The target is trans-aconitate 2-methyltransferase from Streptomyces: MHDGREEHDWSQRQIAYYRARAAEYDDAYDERMDMPRLVEALDELPVSGNVLEVACGTGQWTQLLADRARSLTALDAAPEMLRIARARMQDTPTRFIEADIFTWEPDRQFDTVFFAFWLSHVPPVEMEAFWDLLRWALAPGGCVAFFDDAPAKAEIEEAVSEAQVPTVRRRLADGSQHLTVKVLHDAAGLTKQLDSLGWEAHIEPVDTYHFAGIARPRGSE

The starting nanobody, numbered sequentially along its chain: EVQLVESGGGLVQPGGSLTLSCAASGFTLSDYVMAWYRQAPGKKRELVAGINRNGVTIYADSVKGRFTISRDNAKNSVYLQMNSLRAEDTAVYYCAASTRPSSNFRGYPLYWGQGTLVTVSS

All structures and outcomes here are computed predictions about the interface, not measurements.

## Phe105Tyr

The binder's Phe105, in CDR3, rests against target Asp132, Arg135 and Trp136. Could Phe105Tyr weaken the interaction?

Unlikely; predicted binding stays similar, and the starting sequence remains the working design. Yet tyrosine makes no lasting contact, and binder Arg106 loses its salt bridge to target Asp132. The contacts don't explain why this costs so little.

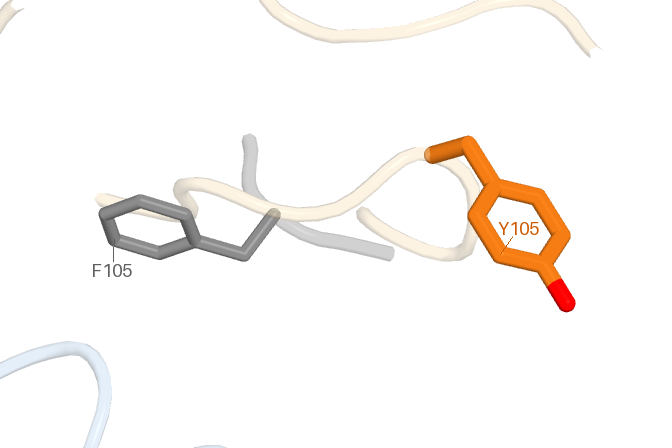
Phe105Tyr, with the old side chain gray and the new orange; target residues, blue in other close-ups, are too distant to appear. Throughout, dashed lines are the polar contacts of just the one model drawn; only those that persist from model to model count as bonds in the text.

## Ile51Phe

Ile51, in the binder's CDR2, only grazes target Trp136. If we can afford only variants that improve binding, does Ile51Phe qualify?

It doesn't; predicted binding falls sharply, and no reliable bound arrangement emerges. The larger ring may distort the base of CDR2.

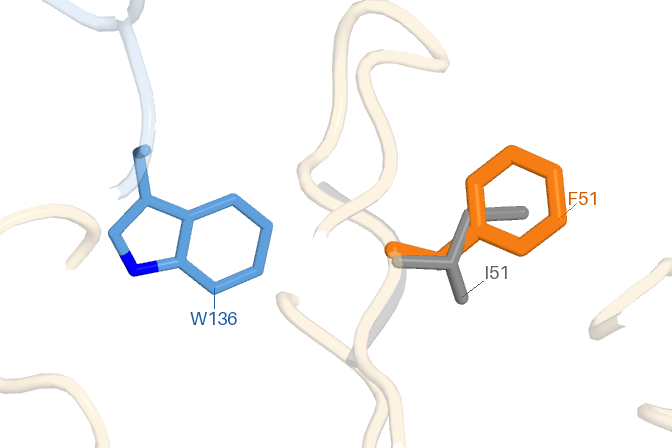
Ile51Phe, shown with target Trp136.

## Val33Lys, Asn52Gln and Arg106Lys

Binder Val33 and Asn52 lie against target Trp136, with Asn52 also touching Glu105 and hydrogen-bonding to the Pro106 backbone. Binder Arg106 forms salt bridges with target Glu128 and Asp132. What's the likely effect of Val33Lys, Asn52Gln and Arg106Lys together?

Likely a large loss in binding. The nanobody cannot be placed with confidence, and no single edit can be blamed.

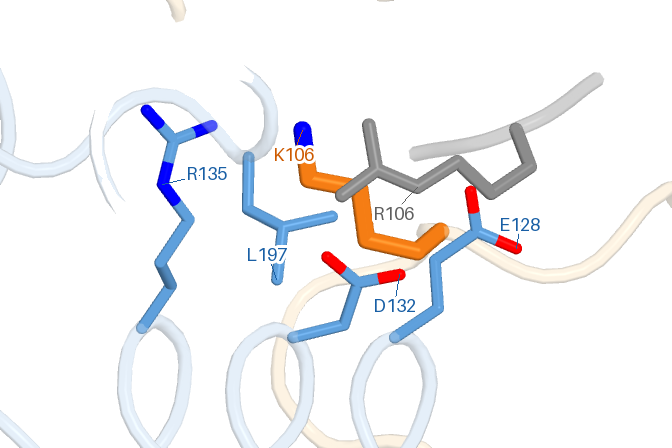
Arg106Lys overlaid on the earlier pose, with target Glu128, Asp132, Arg135 and Leu197.

## Asn52Asp

Binder Asn52 sits against target Glu105 and Trp136 while bonding to the Pro106 backbone. Could Asn52Asp weaken the interaction?

Yes, it likely weakens it greatly, leaving no trustworthy pose. Aspartate has nearly the same shape, but cannot donate a hydrogen bond and brings negative charge beside Glu105. Either could explain the loss.

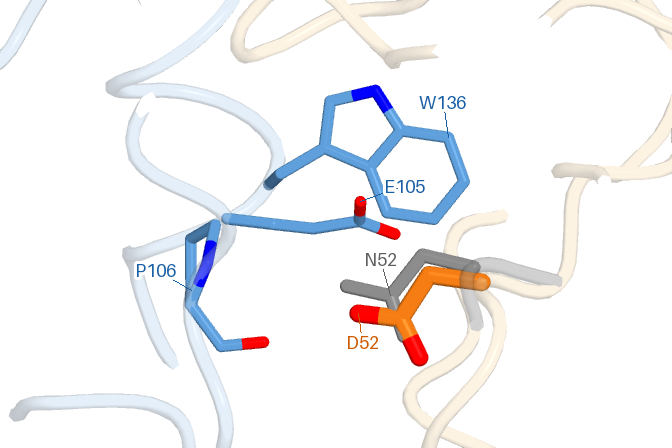
Asn52Asp overlaid on the earlier pose, with target Glu105, Pro106 and Trp136.

## Arg53Lys

Binder Arg53, in CDR2, holds target Glu105 through a salt bridge and a backbone hydrogen bond. Does Arg53Lys earn a place as an improvement?

It doesn't; predicted binding is flat, so arginine stays. Lysine loses the hydrogen bond but keeps the salt bridge, suggesting that either positive side chain serves.

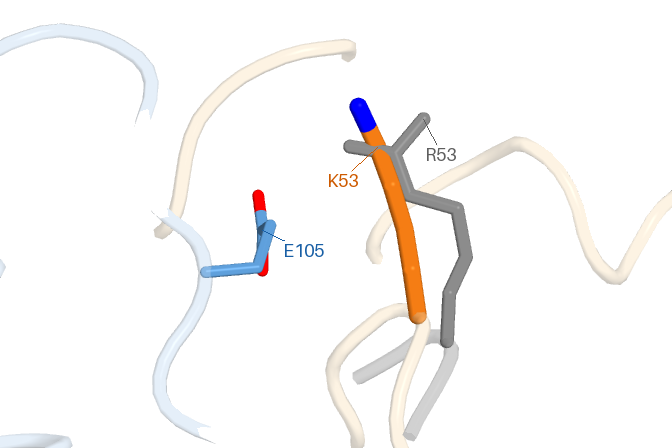
Arg53Lys beside target Glu105.

## Gly50Tyr, Asn52Asp and Arg106Asn

Binder Gly50 just brushes target Trp136, while binder Asn52 bonds to the target's Pro106 backbone and Arg106 pairs with its Glu128 and Asp132. What should we expect from Gly50Tyr, Asn52Asp and Arg106Asn?

Likely a steep loss, with no dependable pose. Asn52Asp does that alone, so we learn little about its companions.

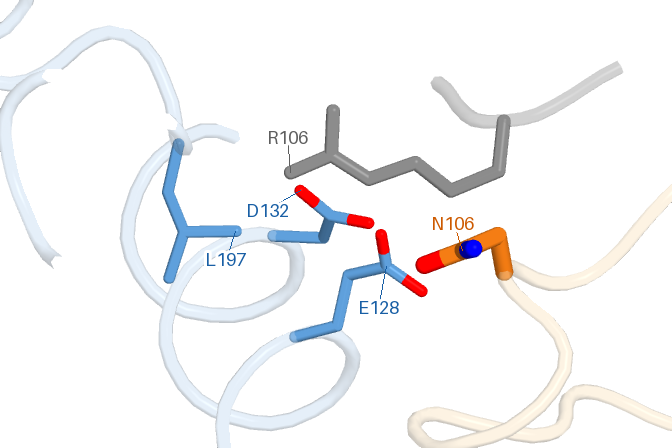
Arg106Asn overlaid on the earlier pose, with target Glu128, Asp132 and Leu197.

## Tyr108Ser

Tyr108, in the binder's CDR3, has no consistent contact with the target. Could Tyr108Ser weaken binding?

Unlikely; it is predicted to strengthen it, and it joins the working design. Serine makes no stable contact either, and binder Phe105 loses its contact with target Trp136. These changes don't explain the gain, which may come from loop shape.

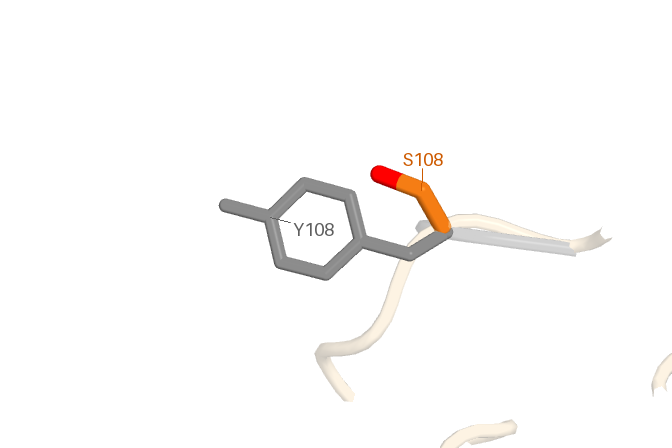
Tyr108Ser, with no target residue near enough to draw.

## Arg53Lys, Ile58Lys and Ser102His

Binder Arg53 pairs with target Glu105, Ile58 leans on target Trp136, and Ser102 meets target Ala129 and Leu133. Would Arg53Lys, Ile58Lys and Ser102His together merit our budget?

No; predicted binding drops a long way. Both lysines keep their predecessors' contacts, histidine touches target Asp132 and Leu133, and binder Thr57 loses its backbone hydrogen bond to target Gln109. Since Arg53Lys was tolerated earlier, charge at binder position 58 or bulk at 102 seems the likelier cause.

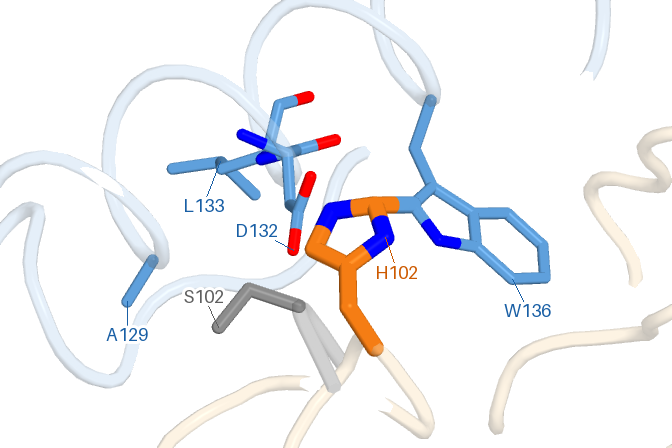
Ser102His among target Ala129, Asp132, Leu133 and Trp136.

## Ile58Leu

Binder Ile58 contacts target Trp136 from CDR2. What's the likely effect of Ile58Leu?

Likely no real change, so the working design stands. Leucine keeps that contact and also reaches target Arg135; the two similarly sized hydrophobic side chains appear interchangeable.

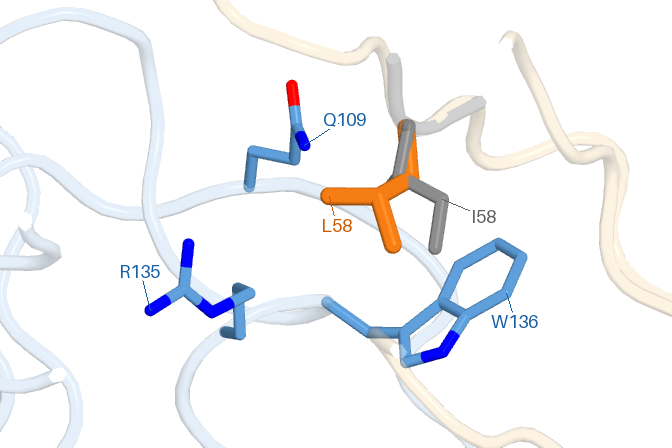
Ile58Leu with target Gln109, Arg135 and Trp136.

## Ile58Leu, Ser102Gly and Pro109Asn

In the binder, Ile58 touches target Trp136, Ser102 touches target Ala129 and Leu133, and Pro109 has no regular partner. Could Ile58Leu, Ser102Gly and Pro109Asn weaken the interaction?

Unlikely; modelled binding improves, and all three are carried forward. Leu58 still meets Trp136, Gly102 only skims the target helix, and Asn109 remains unengaged. Binder Pro101 now touches target Thr103, and binder Asn104 gains a hydrogen bond to target Glu128. CDR3 may settle differently, but neither of its edits is tested alone.

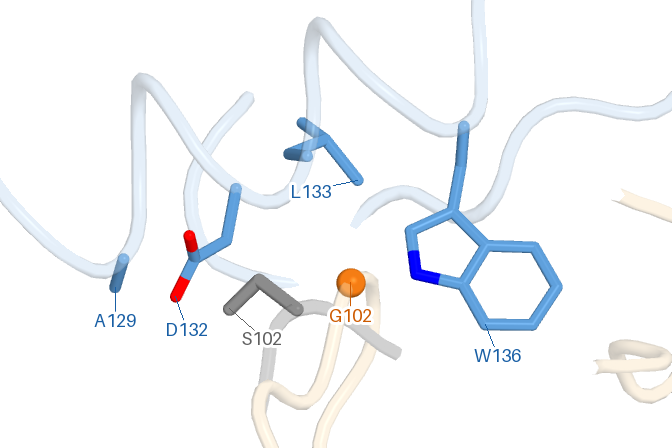
Ser102Gly with target Ala129, Asp132, Leu133 and Trp136.

## Met34Trp, Thr57Tyr and Pro101Ala

Binder Met34 has no persistent target contact, Thr57 bonds through its backbone to target Gln109, and Pro101 touches target Thr103. Do Met34Trp, Thr57Tyr and Pro101Ala qualify as an improvement?

They don't; predicted binding goes down. Trp34 finds no partner, Tyr57 keeps the backbone bond, and Ala101 touches target Thr103 and Glu105. Binder Arg100 gains a salt bridge to target Glu126, while binder Asn104 loses hydrogen bonds to target Glu128 and Asp132. The loss cannot be traced to one edit.

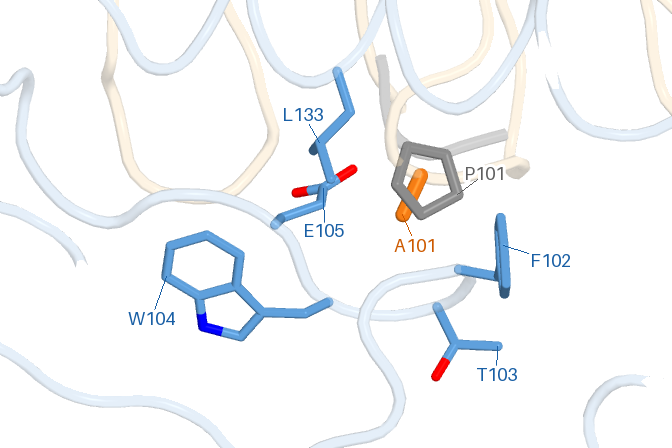
Pro101Ala with target Phe102, Thr103, Trp104, Glu105 and Leu133.

## Gly50Met

Binder Gly50, at the start of CDR2, scarcely reaches target Trp136. What is Gly50Met likely to do?

Likely reduce binding, so glycine stays. Methionine and binder Val56 both now press on Trp136, and binder Arg106 regains its salt bridge to target Asp132, but binder Asn104 loses its hydrogen bonds. The bulk may shift the interface, costing more than the added contacts repay.

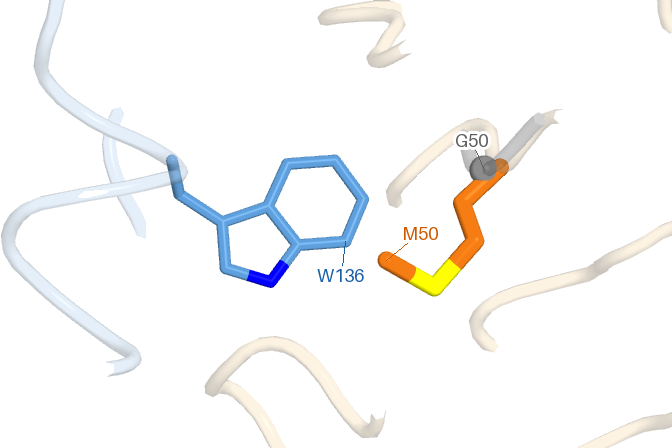
Gly50Met beside target Trp136.

## Asn104Ile

Binder Asn104, in CDR3, hydrogen-bonds to target Glu128 and Asp132. Could Asn104Ile weaken the interaction?

Unlikely; it is expected to strengthen it, and it enters the working design. Isoleucine settles against target Trp136, and binder Pro101 trades target Thr103 for contact and a backbone hydrogen bond with that tryptophan. In the framework, Lys64 gains target Pro140 as Asp61 leaves target Gly219. Covering the aromatic ring is plausibly worth more than polar bonds that compete with water.

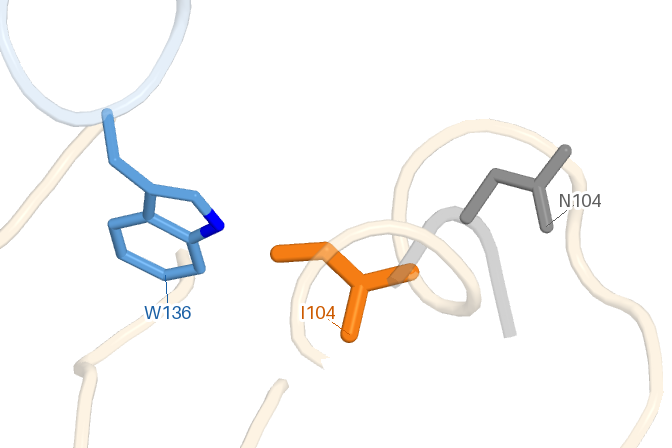
Asn104Ile with target Trp136, the old binder overlaid on the new pose.

## Asn54Val

Binder Asn54 hydrogen-bonds to the target loop's backbone at Glu105 and Pro106 and touches Asp107. Is Asn54Val worth paying for?

It isn't; computed binding declines. Valine still touches Asp107, but its side chain cannot make those hydrogen bonds, which probably explains the loss.

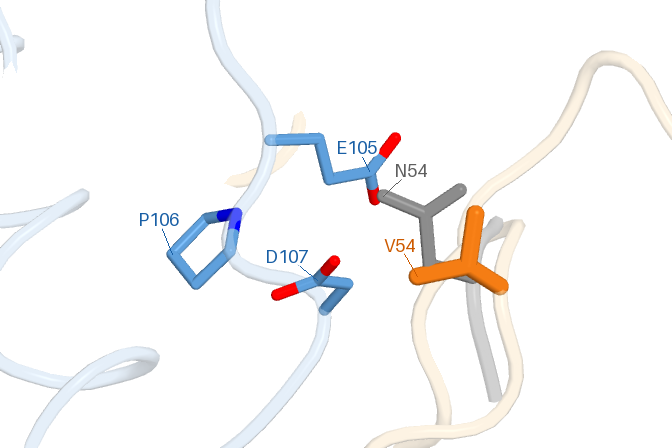
Asn54Val with target Glu105, Pro106 and Asp107.

## Phe105Tyr in the edited CDR3

Binder Phe105 again lies against target Asp132, Arg135 and Trp136. What's the likely effect of Phe105Tyr now?

Likely a large loss, so phenylalanine stays. Tyrosine retains only Arg135, and binder Lys64 parts from target Pro140. The hydroxyl seems to dislodge the ring in both backgrounds, but the edited loop may depend more on that ring's placement.

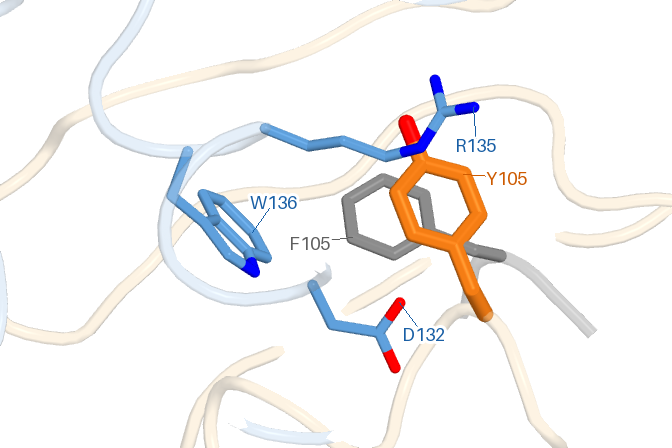
Phe105Tyr with target Asp132, Arg135 and Trp136.

## What the target wants

The best design carries Ile58Leu, Ser102Gly, Asn104Ile, Tyr108Ser and Pro109Asn. Its interface is confidently modelled, and it is predicted to bind far better than the start.

Its sequence: EVQLVESGGGLVQPGGSLTLSCAASGFTLSDYVMAWYRQAPGKKRELVAGINRNGVTLYADSVKGRFTISRDNAKNSVYLQMNSLRAEDTAVYYCAASTRPGSIFRGSNLYWGQGTLVTVSS

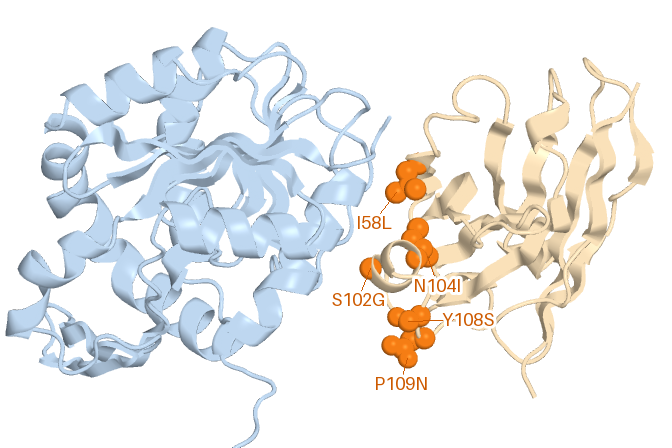
The final complex, with the target pale blue, the binder pale orange and the changed side chains as orange spheres.

The predictions favor nonpolar cover around target Trp136, supplied by binder Val33, Pro101, Ile104, Phe105 and leucine or isoleucine at 58. Along the target loop from Glu105 to Gln109, they favor hydrogen-bond donors at binder Asn52 and Asn54, alongside Val56 and the backbone bond from Thr57. Positive side chains meet the target's acids: arginine or lysine at binder position 53 for Glu105, and Arg106 for Glu128 and Asp132.

In the binder, they disfavor added bulk at 50 or 51, negative charge at 52, valine at 54 and, once CDR3 is edited, tyrosine at 105. An edit tolerated in one background needs checking again when its neighbors change.